User: The target is a cupin from Amycolatopsis, possibly one domain of it: AAMSVGFARYGKGEKNPWKMTYDEALVITSGTFTVEGPSGSVTARAGEVIYLRSGTEVVYAADEDTELVYVTYPHWLAATESSVEAHRLGDFHEA

The starting nanobody is: EVQLVESGGGLVRAGGSLRLSCAASLRSSLFSRAKFGWFRQDPGKEREFVAAILWTTGFTSYPDSVKGRFTISKDNARNAVYLQMNNLKPEDTAVYYCAVSLSGPGAGGRYAYWGQGTQVTVSS

Folding the sequences together gives this model.
């Protein structure tokens, strides 16, 4: 399975709850970003990396306006579609 | 086509309230993965995040600057998102924009679609 790579931007105070069906690295390029998890939170600033394992339920949270690159393995969409979390995707794009 | 139209802006005295509306025109099937946001901007400044709501779960988030004063909500029947703004301050004066993000992993996604904005002016 292929990896996915993308960019994200969060506003200060913005949060997004999610459950990981893939492994994920977050490379923070600007700002301050926190991932809240069941065993605690991890905060990273520009130039730092957060790693998340499949199976973890998290809340992504921006402490400041934040830009980041995410990298997932496998591809986030395929992994989510084949999991019990597929309902979070809603309808897929029309072909 | 995705279209967002804001309304409800205006002039209000400090301490007052306004309710902004965002009418969303998008395929009904896309709402299930939509994250709506309100943003505001003064001329010459960067846009500031004000509130977000995940359509399906109803999960909301706010920066400290508006938490407790502003409430984002949705109406499934009207395909609308609202921003109730209470205890308004002169610092809240700005053009307010509705925006939506429709795809991406939990960490990702961008607000790719934006409304034209509605002016809110709070006089002291």
């Amino acid at each position: 399975a292929a990896m996915s790579v993308g960019f994200a931007r969060y506003g200060k105070g913005e949060k997004n709850p999610w459950k990981m069906t893939y492994d994920e690295a977050l490379v923070i390029t600007s700002g301050t970003f926190t991932v809240e998890g069941p065993s605690g939170s991890v905060t990273a600033r520009a130039g730092e990396v957060i790693y998340l394992r499949s199976g973890t339920e998290v809340v992504y949270a921006a402490d400041e306006d934040t830009e980041l690159v995410y990298v997932t393995y496998p591809h986030w969409l395929a992994a989510t579609e084949s999991s019990v979390e597929a309902h979070r995707l809603g309808d897929f794009h029309e072909a | 086509e995705v279209q967002l139209v804001e309304s409800g802006g205006g002039l209000v005295r400090a301490g007052g309230s306004l309710r902004l509306s965002c009418a969303a025109s998008l395929r009904s099937s896309l709402f299930s993965r939509a994250k709506f946001g309100w943003f505001r901007q003064d001329p010459g400044k960067e846009r500031e995040f004000v509130a977000a709501i995940l359509w399906t779960t109803g999960f909301t988030s706010y920066p400290d600057s508006v938490k407790g004063r502003f409430t984002i909500s949705k109406d499934n029947a009207r395909n609308a998102v609202y921003l109730q703004m209470n205890n308004l301050k002169p610092e809240d004066t700005a053009v307010y924009y509705c925006a939506v993000s429709l795809s991406g992993p939990g960490a990702g996604g961008r607000y790719a679609y934006w409304g034209q904005g509605t002016q809110v002016t709070v006089s002291s």

Where does it sit?

Reply: Mostly on the target's strands. The nanobody's CDR2 lies against target Glu14, Lys15 and Pro17, its CDR3 reaches Tyr10, Tyr60, Tyr70 and helical Trp76, and its CDR1 forms a salt bridge with Glu14. Numbering is sequential along each chain, not by an antibody scheme. All structures and effects here are a model's predictions, plausible but untested.

User: With that nanobody as the baseline, what do F59S and P105S do together?

Reply: Predicted binding is much weaker. The binder's Phe59, in CDR2, rests on target Lys15 and Pro17, while its Pro105, in CDR3, meets Tyr70 and Trp76. With two small serines there is no reliable pose, and either swap could be responsible.

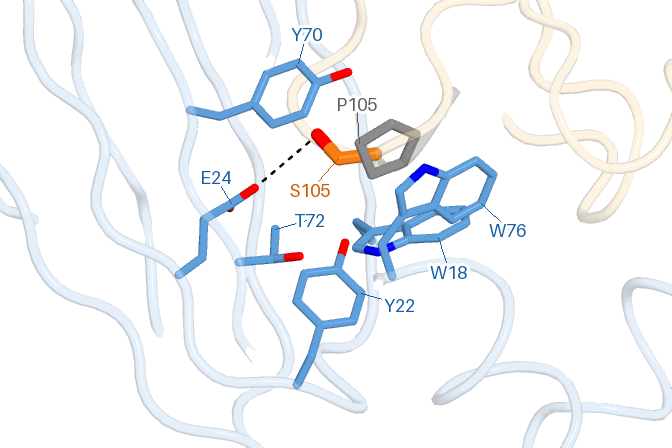
P105S near target Tyr70 and Trp76, with the old side chain gray, the new one orange and target residues blue. Here and below, any dashes link polar atoms that lie close in one sampled model; the text goes by what most predictions agree on, which may be fewer bonds.

User: What about S29D with S103A?

Reply: The pair is predicted to be neutral. In CDR1, Ser29 grazes target Asp91, and its replacement only brushes His93. Position 103 in CDR3 makes no lasting contact either way.

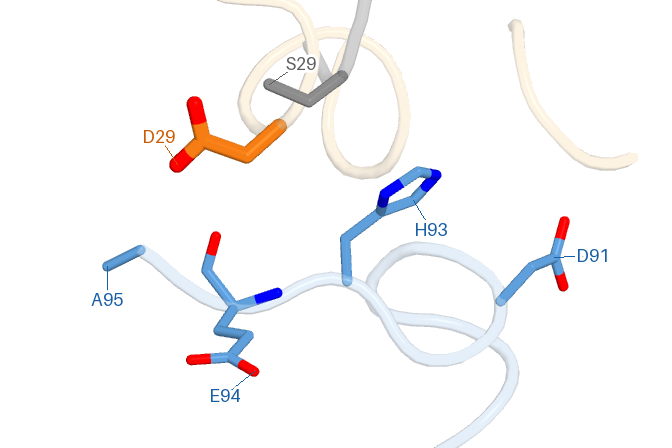
S29D beside target Asp91 and His93.

User: And P105I with G106A?

Reply: These CDR3 swaps are expected to hurt badly. Pro105's packing on target Tyr70 and Trp76 goes, as do Gly106's backbone hydrogen bonds to Tyr10 and Asn16. The pose shifts, and although binder Ala107 gains Tyr70, both new residues only skim the surface around Asn16 and Trp18.

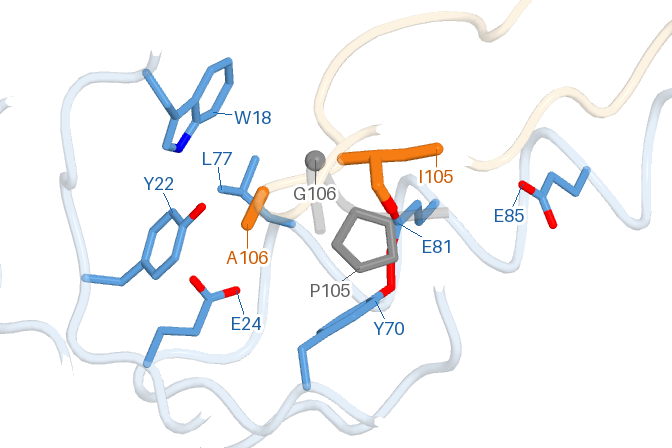
P105I and G106A near target Trp18, Tyr22 and Tyr70.

User: How does F59L fare alone?

Reply: It is predicted to be strongly deleterious, leaving no dependable pose. Leucine is hydrophobic too, but probably cannot replace a flat ring against target Lys15 and Pro17. Losing that ring may also explain the double-serine design.

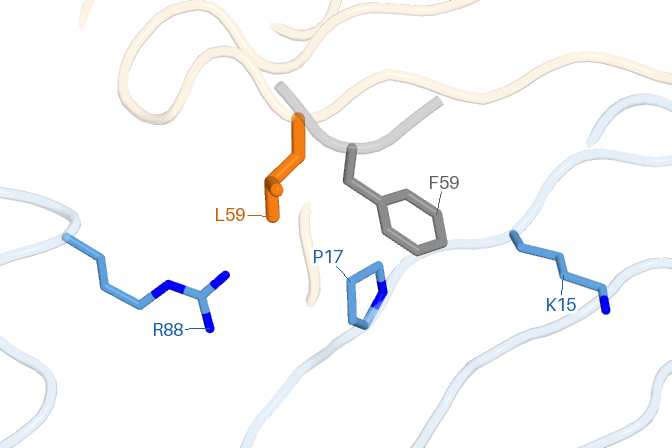
F59L beside target Lys15 and Pro17.

User: What if P105D accompanies G106A?

Reply: Predicted binding is weaker. Asp105 keeps proline's contact with target Trp76, adds Trp18 and hydrogen-bonds to Asn16 and Tyr22, but brings a negative charge near Glu24. Ala106 meets Tyr60 and Tyr70 yet lacks glycine's bond to Asn16, and binder Ala107 loses its bond to Tyr10. Repulsion and a disturbed backbone could both contribute.

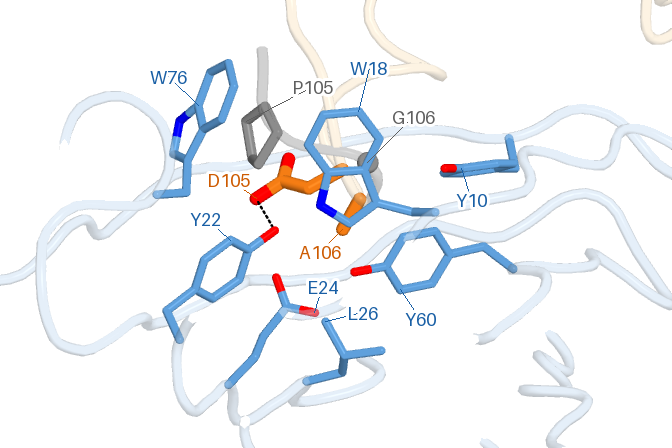
P105D and G106A among target Tyr10, Tyr22, Glu24 and Trp76.

User: And G106L by itself?

Reply: It is expected to hurt a great deal. Leucine lies against target Tyr10 and keeps the backbone bond to it, but loses the one to Asn16. This part of the loop probably needs glycine's small size or flexibility.

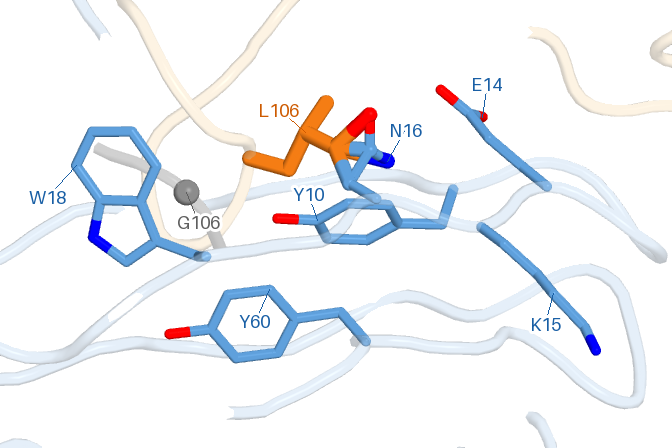
G106L near target Tyr10 and Asn16.

User: What happens with P105S and R110I?

Reply: Predicted binding is stronger, and this design becomes the baseline. Ser105 stays on target Trp76 but leaves Tyr70, which binder Ala107 picks up. Also in CDR3, Ile110 settles against target Phe7, which arginine only grazed. Binder Gly109 gains a backbone-to-backbone hydrogen bond with Arg9, while Gly106 loses its bond to Tyr10. The loop seems to reseat, though neither swap can be credited alone.

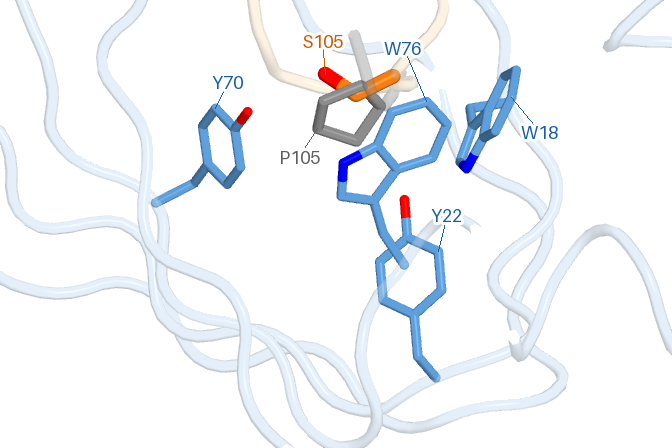
P105S beside target Tyr70 and Trp76.

User: What do K35R and A107I do on top of that?

Reply: They are expected to help, and both join the baseline. In CDR1, Arg35 keeps lysine's salt bridge to target Glu14, drops a bond to the Lys15 backbone and adds packing on Tyr10. In CDR3, Ala107's side chain reached only Tyr60 and Tyr70. Isoleucine also lies against Tyr10, Leu26, Phe33 and Leu68, apparently filling a hydrophobic pocket, and adds a backbone bond to Asn16. The design doesn't separate the two contributions.

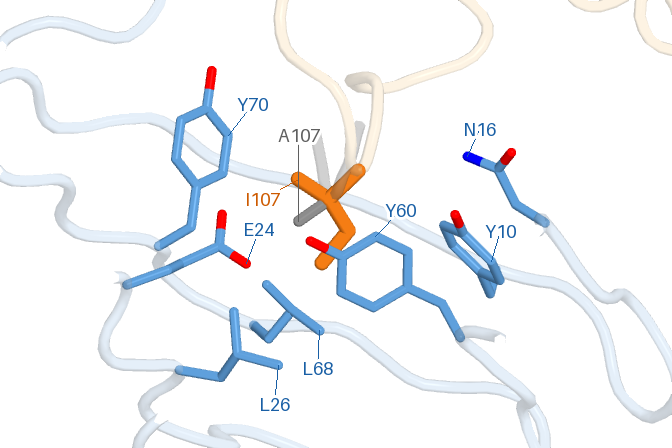
A107I among target Tyr10, Leu26, Tyr60, Leu68 and Tyr70.

User: How about R35Y?

Reply: Predicted binding is far weaker, and no convincing pose remains. Arg35 leans on target Tyr10 and pairs with Glu14. A rigid, uncharged tyrosine cannot make that salt bridge, which is a likely cause.

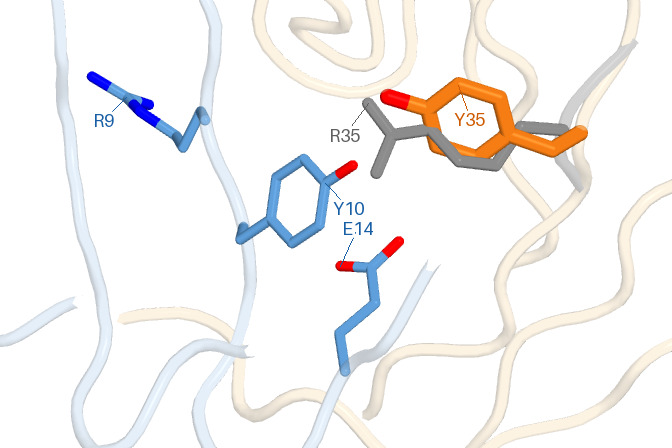
R35Y laid onto the earlier design's pose, near target Arg9, Tyr10 and Glu14.

User: And S101D?

Reply: It is predicted to be beneficial, so Asp101 enters the baseline. Neither serine nor aspartate at this CDR3 position touches the target consistently, so the contacts don't explain the gain. An effect on the loop's shape is possible.

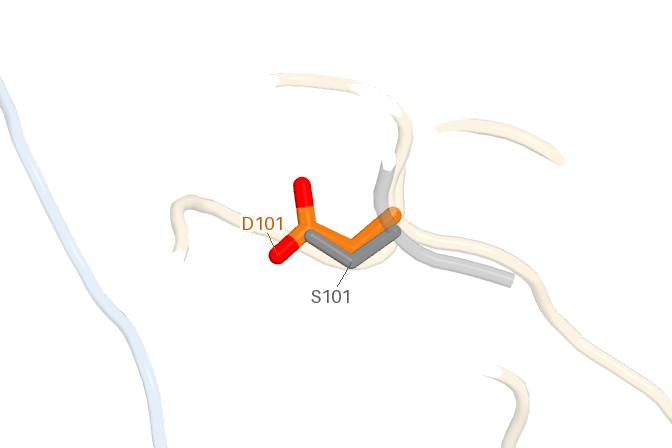
S101D, with no target residue close enough to be drawn.

User: What comes of S103G with Y111W?

Reply: These CDR3 swaps are expected to hurt severely. Trp111 keeps tyrosine's hydrogen bond and packing with target Glu14 and adds a bond to the Arg9 backbone. Gly103 gives up serine's faint contact with Trp76 and Phe92. Binder Gly104 gains a bond to Trp76, while Ser105 loses the one it makes to Tyr70 in the baseline. These changes hardly explain so large a drop, though a looser loop or the bulkier ring might.

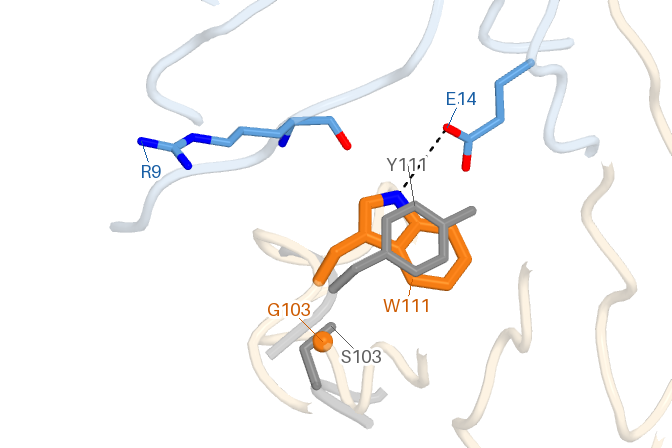
Y111W and S103G, with target Arg9 and Glu14.

User: Does S105T matter?

Reply: Predicted binding is about the same. Threonine stays on target Trp76 and trades serine's hydrogen bond to Tyr70 for packing against it, so that bond seems dispensable.

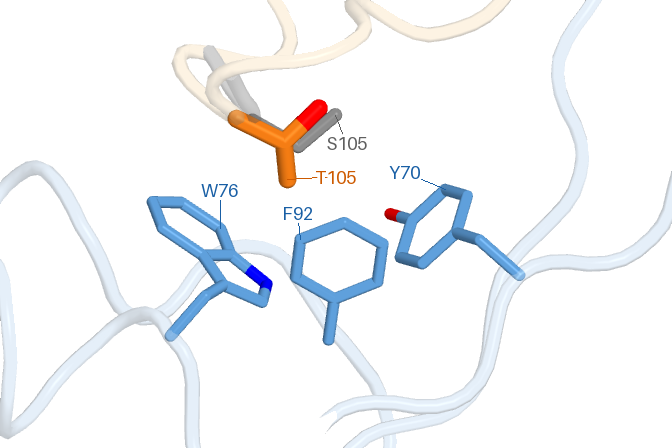
S105T beside target Tyr70, Trp76 and Phe92.

User: What about going back with I107A?

Reply: That is predicted to be deleterious. Alanine retains target Tyr60 and Tyr70 but loses packing on Tyr10, Leu26, Phe33 and Leu68, along with the backbone bond to Asn16. Binder Arg35 also comes off Tyr10. This isolates isoleucine's benefit, which probably comes from filling the pocket.

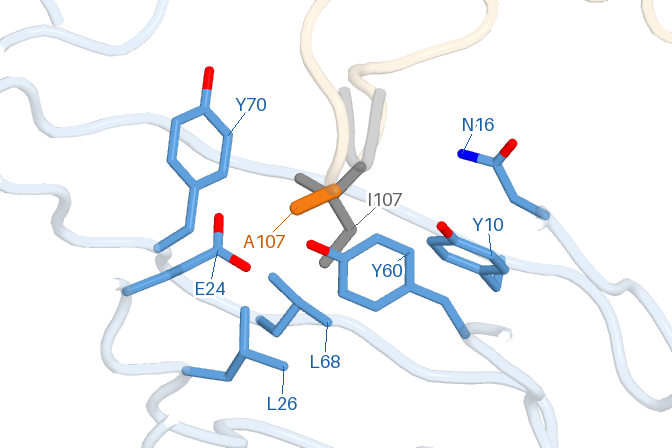
I107A among target Tyr10, Leu26, Tyr60, Leu68 and Tyr70.

User: And L54A with G109W?

Reply: Predicted binding drops sharply. In CDR2, Leu54 rests on target Asn16, whereas alanine makes no steady contact. Trp109 keeps glycine's backbone bond to Arg9, but its ring adds no packing. Despite small gains elsewhere, the binder loses Arg35's bond to the Arg9 backbone, Ala52's contact with Glu14 and Ser105's bond to Tyr70. The trimmed leucine, the added bulk or both could be at fault.

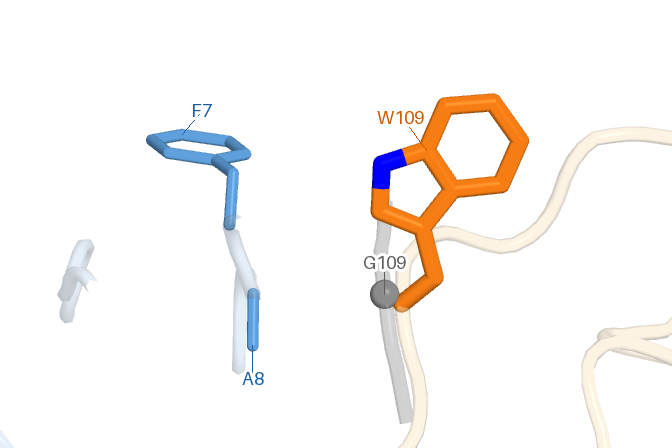
G109W near target Phe7 and Ala8.

User: What does reverting with I110R do?

Reply: It is predicted to be neutral. Ile110 lies on target Arg9 in this baseline, and arginine lies on Phe7 instead. That hints that P105S drove their earlier joint gain, although the binder has changed since.

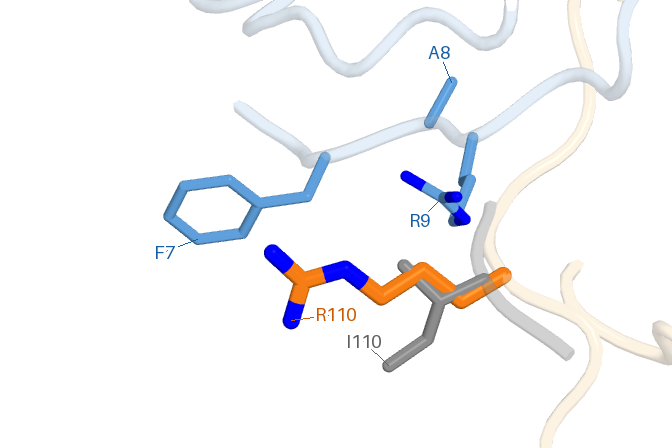
I110R beside target Phe7, Ala8 and Arg9.

User: And S32N?

Reply: It is expected to make little difference. In CDR1, Ser32 brushes target Arg88 and Leu89, while asparagine settles on Gly90. This edge of the interface seems to accept either small polar residue.

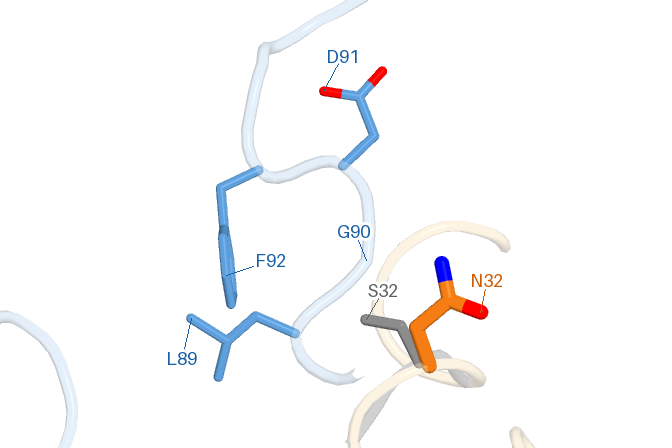
S32N near target Leu89, Gly90 and Asp91.

User: How about S29D with R33K?

Reply: Predicted binding is essentially unchanged. CDR1's Ser29 and Arg33 rest on target Asp91 and Phe92, respectively, and neither replacement keeps a stable contact. That target loop appears to contribute little.

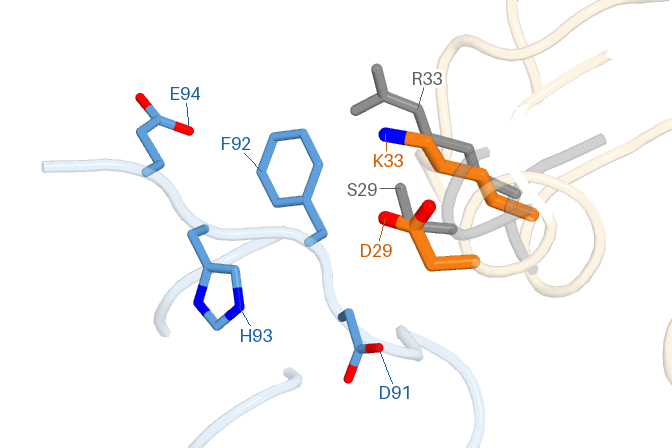
S29D and R33K near target Asp91, Phe92 and His93.

User: What does F59M do?

Reply: It is expected to hurt. Methionine keeps target Pro17 but loses Lys15. Binder Ser32 gains a bond to the Asp91 backbone, but Leu54 leaves Asn16 and Gly106 loses its bond to Tyr22. A flexible chain seems to cover only part of what the ring does, although it fares less badly than leucine did in the starting nanobody.

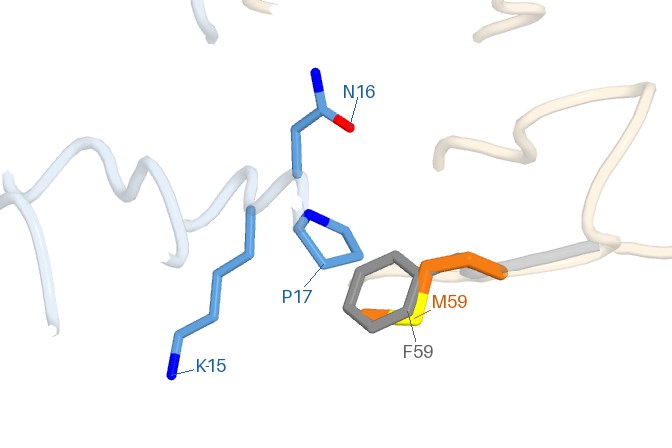
F59M beside target Lys15, Asn16 and Pro17.

User: Which design is best overall?

Reply: The baseline carrying K35R, S101D, P105S, A107I and R110I. Its predicted binding is much stronger than the starting nanobody's, and its interface is modelled with confidence.

Its sequence is: EVQLVESGGGLVRAGGSLRLSCAASLRSSLFSRARFGWFRQDPGKEREFVAAILWTTGFTSYPDSVKGRFTISKDNARNAVYLQMNNLKPEDTAVYYCAVDLSGSGIGGIYAYWGQGTQVTVSS

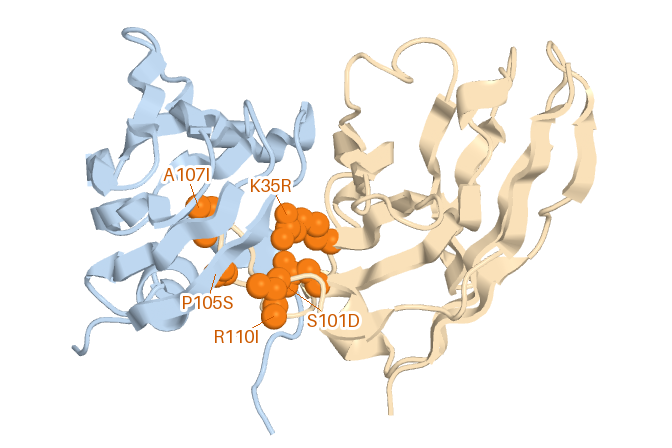
The final complex, with the target pale blue, the binder pale orange and side chains that differ from the start as orange spheres.

User: So what does this target want from a binder?

Reply: The predictions favor a sizeable hydrophobic side chain, here isoleucine, at binder position 107, in the pocket lined by target Tyr10, Leu26, Phe33, Tyr60, Leu68 and Tyr70. They favor phenylalanine at 59 across target Lys15 and Pro17, and a positive residue at 35 paired with Glu14. In CDR3 they prefer glycine at 106, serine or threonine at 105 against target Trp76, and, for unclear reasons, aspartate at 101. Binder positions 29, 32, 33 and 110 tolerate the alternatives tried.

The predictions disfavor leucine or methionine at 59, tyrosine at 35, alanine at 107 and bulk at 106. Binder Leu54, Ser103, Gly109 and Tyr111 are safest kept, and a negative charge near target Glu24 is best avoided, though that evidence comes only from paired swaps.